Client: The target is Protein C-ets-1-like, from Bilateria: MTEALKASFASWEKEQIRLNIVKDPRQWSESNVAQWLCWAIREFSLEGVTLHQFYMRGKDICSMGKESFLARAPPFMGDILWEHLEILQKGK
The starting nanobody, numbered sequentially, is: EVQLVESGGGLVQAGESLRLSCAASGSIANAFLVGWYRQPPGKQREGVAAIILDETLEYAESVKGRFAISKANAKNTVYLQMNSLRPEDTAVYYCKVLLRRQPYWGQGTQVTVSS

Here is the predicted structure of the unmutated complex.
Amino acid sequence: MTEALKASFASWEKEQIRLNIVKDPRQWSESNVAQWLCWAIREFSLEGVTLHQFYMRGKDICSMGKESFLARAPPFMGDILWEHLEILQKGK
Amino acid sequence: EVQLVESGGGLVQAGESLRLSCAASGSIANAFLVGWYRQPPGKQREGVAAIILDETLEYAESVKGRFAISKANAKNTVYLQMNSLRPEDTAVYYCKVLLRRQPYWGQGTQVTVSS
């Protein structure tokens, strides 16, 4: 895990605490998902990603499957989001 | 600030190979994405290949099995090996690197594949 990725995870944890967002993304509200997307778009410079594409609850975004998830975002931008989401789901 | 310079493009015949290089003026070891995009004549820019979070290789379906992305961190260089080239691979190829909160794009290199 790169030092930059570790710094990004720390940035998310700080944001998560500030906004009182539960750790398990499967329990996120639509608002929590939007808050995560706003952070990720800024943190990873995700050109072409919009909140509109993922206006749903955490359980829906986590359960849609990788292929469906990636189809909602520009090439390779969704892959970054998906990888972070997978890490958060495994974070116990 | 990082500058990206692509090289290795040119005119080739269908079935031939080319290797593109993208030299970065700074470290790419911590990049969230290193990748290649292309813009075919009269079309929108599309993704070709990327290394995601220094772990996952992703390819456009149209290039799987023919193209291979790699990087050499010691040389701050991203590569795209393009085999079995087809006329539809004709495009300007662009290198992209995402560092934390900062996307960088190269100026592009032309690849033209004649039949």

Consultant: Every structure and binding effect here is predicted, and none is measured.

Client: The first step is L53F/E58K in CDR2. L53 rests on target L5 and E83; E58 touches target F76 and pairs with K66, but lies near the acidic D79. Would these mutations make a poorer binder?

Consultant: No, a better one in the predictions, so this becomes the incumbent. F53 additionally reaches target F44 and I80, while K58 forms a salt bridge with D79 despite the nearby K66. Either hydrophobic contact or charge pairing could be responsible.

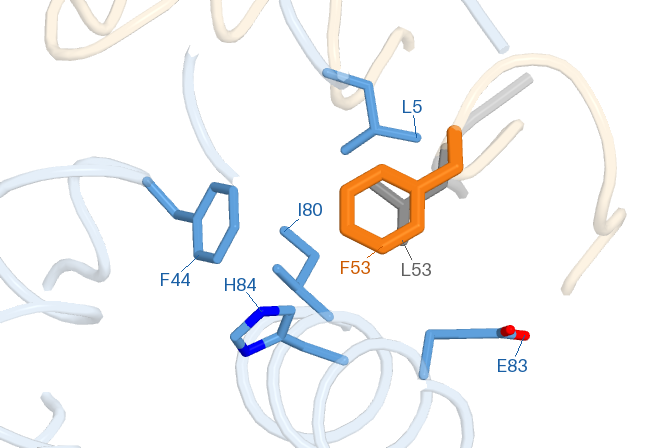
L53F beside target L5, F44, I80 and E83, with the old side chain gray, the new one orange and target residues blue. The close-ups each come from a single predicted structure, whose polar contacts are dashed; the text follows the consensus of the predictions, so the two can differ.

Client: Next is L98P/R101N in CDR3. L98 grazes target F44, S45, M77 and I80; R101 has a salt bridge to E43 and backbone hydrogen bonds to E43 and S45. Is this variant going to bind worse?

Consultant: Yes, far worse, as modelled. P98 only brushes target S45, and N101 makes no lasting contact. Proline may distort the loop, though the mutations cannot be separated here.

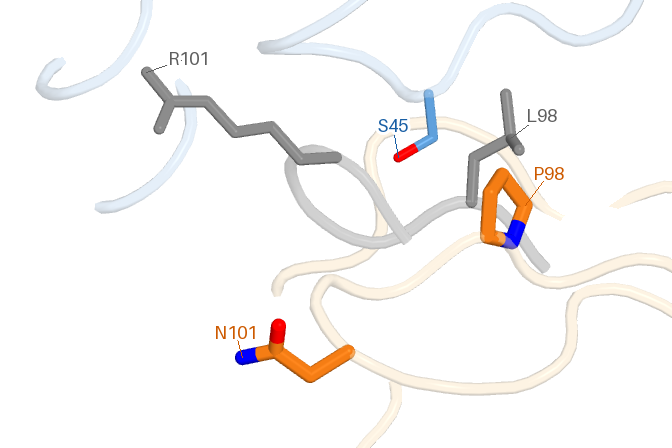
L98P/R101N near target S45, with the old binder overlaid on the new pose.

Client: In CDR1, N30 touches target A4; in CDR2, I52 lies against D79 and I80. Is N30H/I52H beneficial, detrimental or neutral?

Consultant: Strongly detrimental, by prediction. H30 hardly reaches target A4. H52 hydrogen-bonds to the F76 backbone but leaves I80, and binder L33, Y37 and F53 each lose a contact. A polar ring may fit this largely hydrophobic patch poorly.

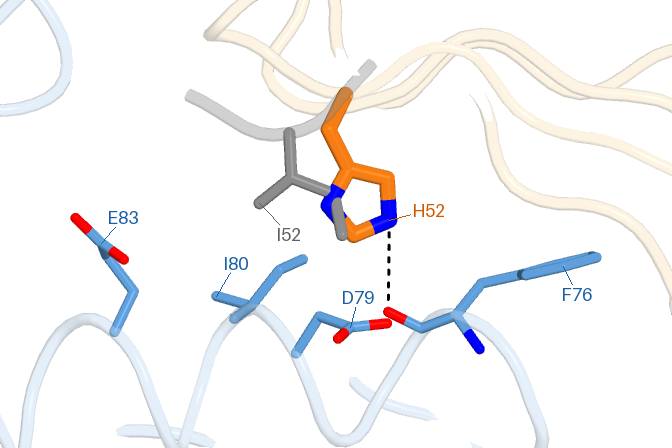
I52H with target F76, D79 and I80.

Client: Is N30H alone, at that contact with target A4, likely to hurt?

Consultant: No, the predicted interaction stays about the same. H30 still touches target A4, which points to I52H as the previous step's problem. The incumbent keeps N30.

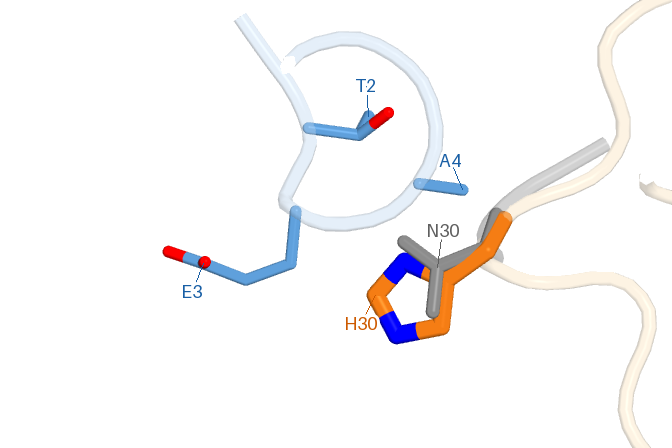
N30H near target T2, E3 and A4.

Client: N30H/R101V replaces the residue on target A4 and the arginine holding E43 and S45. If built, would it beat the incumbent?

Consultant: Probably not; they would be about even. H30 and V101 merely skim target A4 and S45, respectively. The salt bridge at 101 therefore seems dispensable, perhaps because binder L99 gains a compensating backbone hydrogen bond to S45.

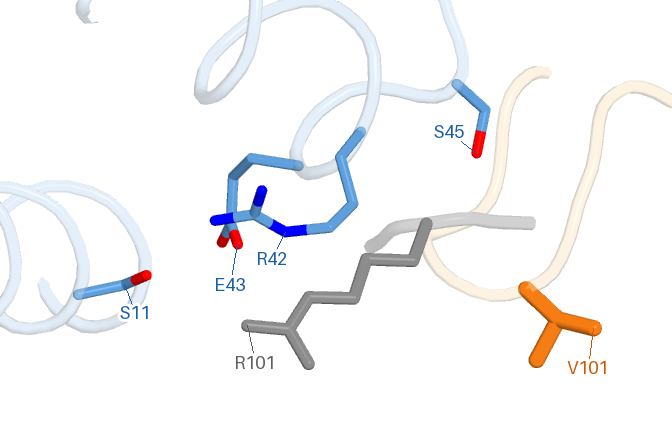
R101V near target R42, E43 and S45.

Client: Suppose P103Y were present, where CDR3's proline sits against target S45 and E47. Would binding be poorer?

Consultant: No, it is predicted to improve, giving a new incumbent. Y103 touches the same residues, while binder L98 settles against target S45 and L99 hydrogen-bonds to it through the backbone. Tyrosine may offer a broader surface and let CDR3 sit closer.

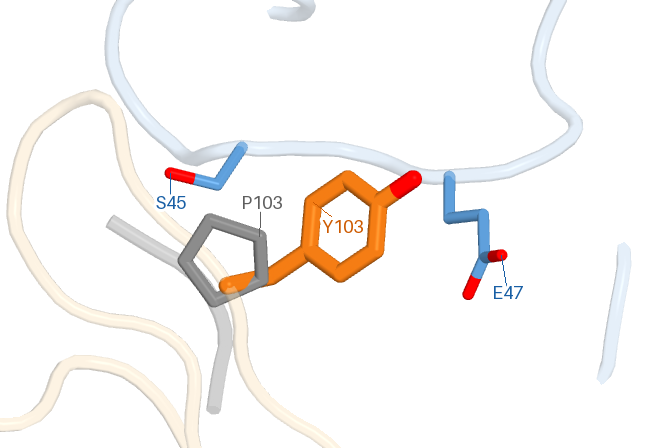
P103Y beside target S45 and E47.

Client: F53 nestles among target L5, F44, I80 and E83. Will the F53Y variant bind worse?

Consultant: Yes, the prediction is worse. Y53 hydrogen-bonds to the target's I80 backbone but loses F44. Burying a hydroxyl in this mostly nonpolar pocket probably costs more than the bond returns.

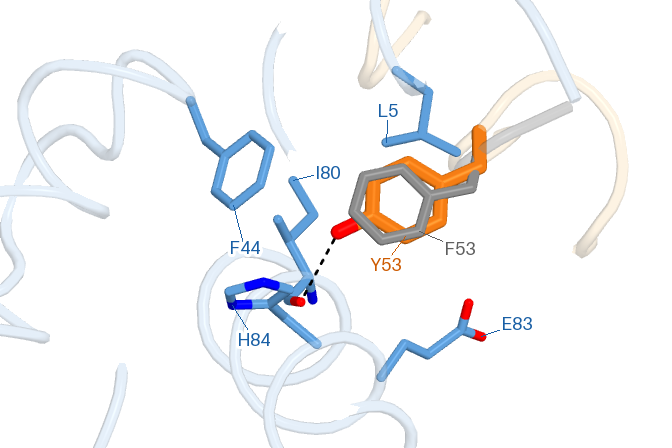
F53Y among target L5, F44, I80 and E83.

Client: L99 in CDR3 holds target S45 through its backbone. Which label suits L99Q: beneficial, detrimental or neutral?

Consultant: Neutral, as computed, so L99 stays. Q99 keeps that hydrogen bond, which plausibly depends little on the leucine side chain.

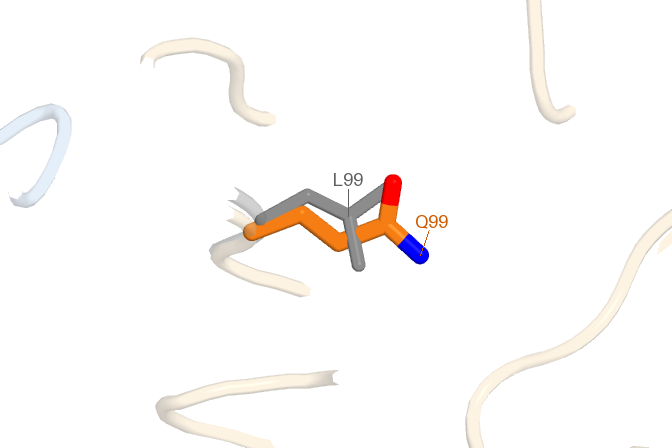
Close-up of L99Q, with no target residue near enough to draw.

Client: R101 engages target E43 and S45, and Y103 covers S45 and E47. Is R101K/Y103H likely to hurt?

Consultant: Yes, it likely hurts a great deal. K101 retains only its backbone bond to target S45. H103 hydrogen-bonds to the S45 backbone and reaches M77, but binder L98 loses both those residues. Since valine was tolerated at 101, histidine is the stronger suspect.

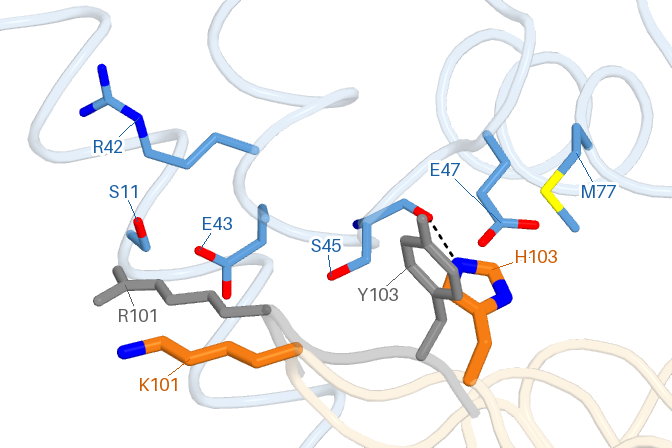
R101K/Y103H with target E43, S45, E47 and M77.

Client: A29 in CDR1 scarcely meets target T2, while Y103 lies on S45 and E47. Would A29S/Y103H beat the incumbent?

Consultant: Probably not; it is predicted to fall far short. S29 remains peripheral. H103 again bonds to the target's S45 backbone, while binder L98 loses S45 and M77, and L99 loses its hydrogen bond. The repeated pattern suggests histidine unsettles its neighbours.

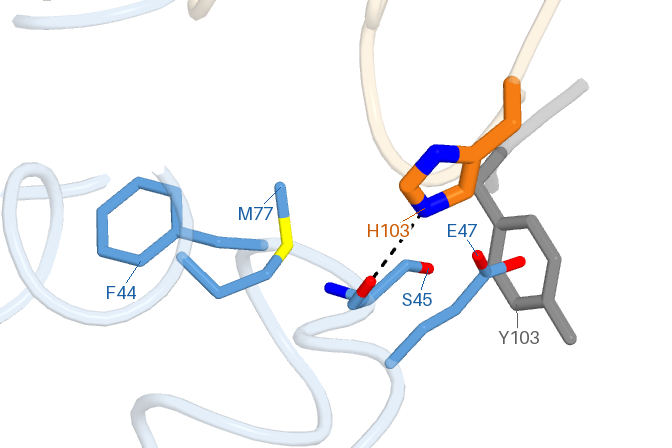
Y103H with target F44, S45, E47 and M77.

Client: L98 touches target S45 and M77; R100, also in CDR3, touches A7 and forms a salt bridge with E43. Would L98N/R100F make a poorer binder?

Consultant: No, a better one as modelled, and it becomes the incumbent. N98 hydrogen-bonds to the backbone of target F44 and S45, while F100 leans on E43 without a salt bridge. A small amide plausibly suits that stretch of backbone, but neither mutation is tested alone.

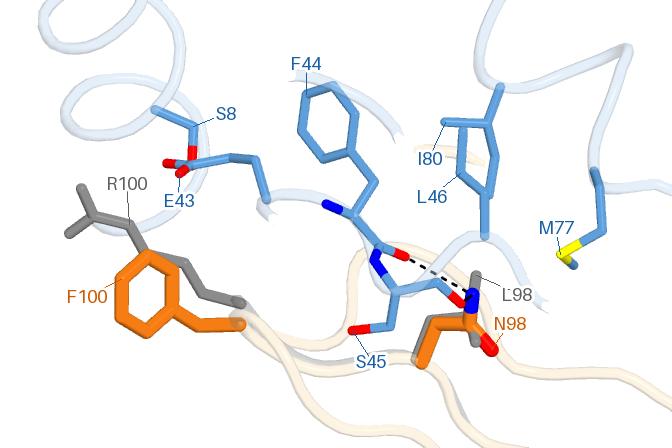
L98N/R100F near target E43, F44, S45 and M77.

Client: F53L restores the original residue to the pocket of target L5, F44, I80 and E83. Is it going to bind worse?

Consultant: No, about equally in the predictions, and F53 stays. Leucine now reaches the same residues, so an aromatic ring seems unnecessary. That hints that E58K drove the first gain, although the background has since changed.

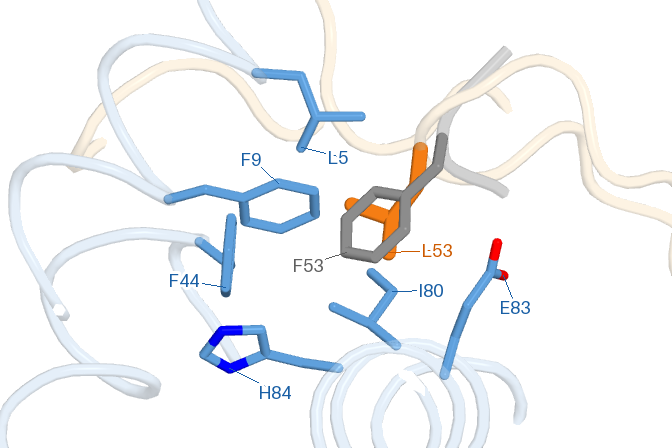
F53L among target L5, F44, I80 and E83.

Client: I52 rests on target D79 and I80, and N98 bonds to the F44 and S45 backbone. Is I52N/N98Y beneficial, detrimental or neutral?

Consultant: Predicted to be heavily detrimental. N52 loses target I80. Y98 touches S45 and M77 and hydrogen-bonds to E47, but gives up the backbone bonds. CDR1 also slips off target A4 and L5. Either mutation could be displacing the binder.

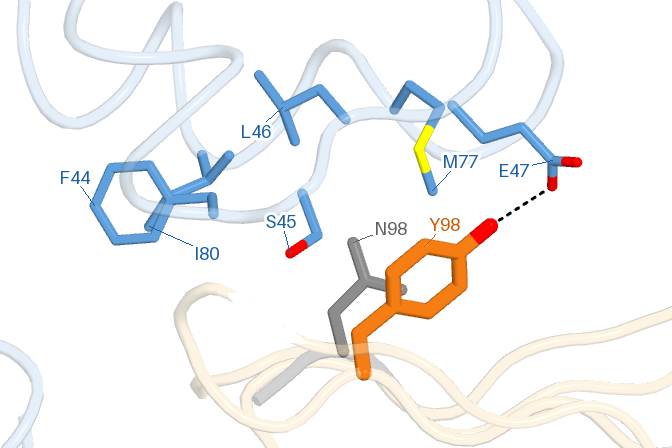
N98Y with target F44, S45, E47 and M77.

Client: Is I52Y alone, at the contact with target D79 and I80, likely to hurt?

Consultant: Yes, the expected loss is large. Y52 hydrogen-bonds to target D79 and the F76 backbone, yet loses I80, and CDR1 again leaves A4 and L5. Histidine, asparagine and tyrosine all miss I80, suggesting that isoleucine's compact, nonpolar shape matters more than added hydrogen bonds.

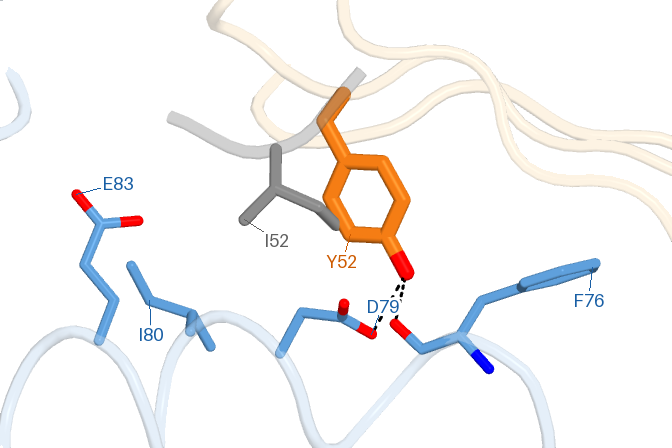
I52Y with target F76, D79 and I80.

Client: L33 in CDR1 lies against target F76 and I80, and L99 has its backbone bond to S45. Would L33P/L99Y beat the incumbent?

Consultant: Probably not; the modelled binding is much weaker. P33 trades target F76 for M77, and binder R101 loses its bond to S45, though Y99 keeps its own. Glutamine was tolerated at 99, so the proline looks likelier to be the cause, but tyrosine's bulk could contribute.

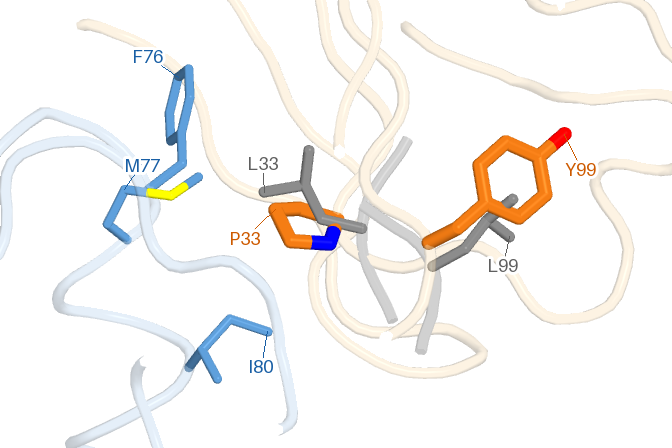
L33P/L99Y near target F76, M77 and I80.

Client: Suppose L99M/Y103H replaced the leucine bonded to target S45 and the tyrosine on S45 and E47. Would the binder be poorer?

Consultant: Yes, poorer by prediction. M99 loses the backbone bond and only grazes the target. H103 hydrogen-bonds to target S45, but binder N98 no longer packs against that serine. Every H103 variant falls behind, which implicates it, though it never appears alone.

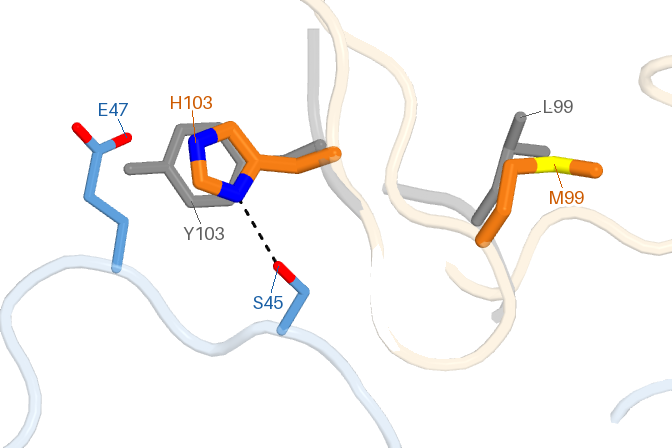
L99M/Y103H beside target S45 and E47.

Client: F32 in CDR1 touches target A4, L5 and F44. Will F32I bind worse?

Consultant: No, about equally, as computed, so the incumbent stands. I32 keeps target F44 and exchanges A4 and L5 for I80, while binder F100 gains A7 and S8. The new hydrophobic contacts may offset those lost.

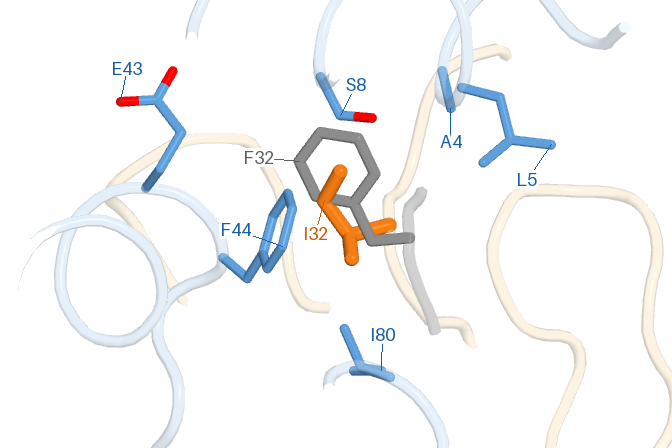
F32I with target A4, L5, F44 and I80.

Client: Which design is best overall?

Consultant: The one carrying L53F/E58K/L98N/R100F/P103Y, with a confidently modelled interface and much better predicted binding than the start: EVQLVESGGGLVQAGESLRLSCAASGSIANAFLVGWYRQPPGKQREGVAAIIFDETLKYAESVKGRFAISKANAKNTVYLQMNSLRPEDTAVYYCKVNLFRQYYWGQGTQVTVSS

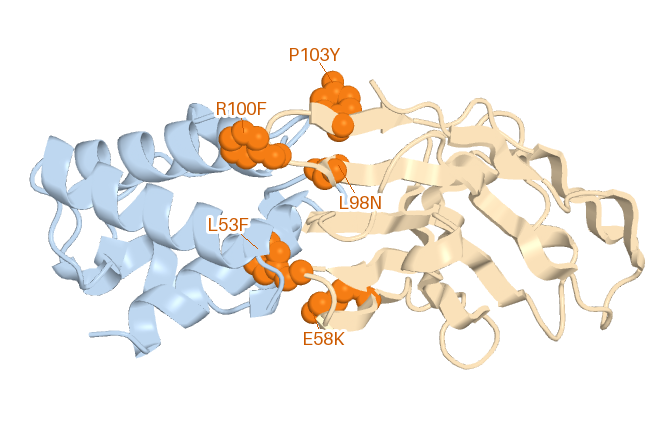
The final complex, with the target pale blue, the binder pale orange and side chains differing from the start shown as orange spheres.

Client: What does this target want from a binder?

Consultant: The predictions favor nonpolar side chains over the target's L5, F44, F76 and I80: phenylalanine or isoleucine at binder position 32, leucine at 33, isoleucine at 52, and phenylalanine or leucine at 53. Around that patch, they favor lysine at 58 facing target D79. Binder Y37 and T56, never varied, hydrogen-bond to the target's P75 backbone and E83.

Along target residues E43 to E47, the predictions favor a closely seated CDR3, with tyrosine at 103 and the pairing of N98 with F100. Backbone hydrogen bonds converge on target S45, while the unvaried binder K96 and W105 hold E47. Binder positions 30, 99 and 101 accept some substitutions without gain.

They disfavor polar or bulky replacements at 52, tyrosine at 53 and, on evidence from paired mutations, histidine at 103 and proline at 33 or 98. An extra hydrogen bond seems a poor trade here when it disturbs the surrounding packing.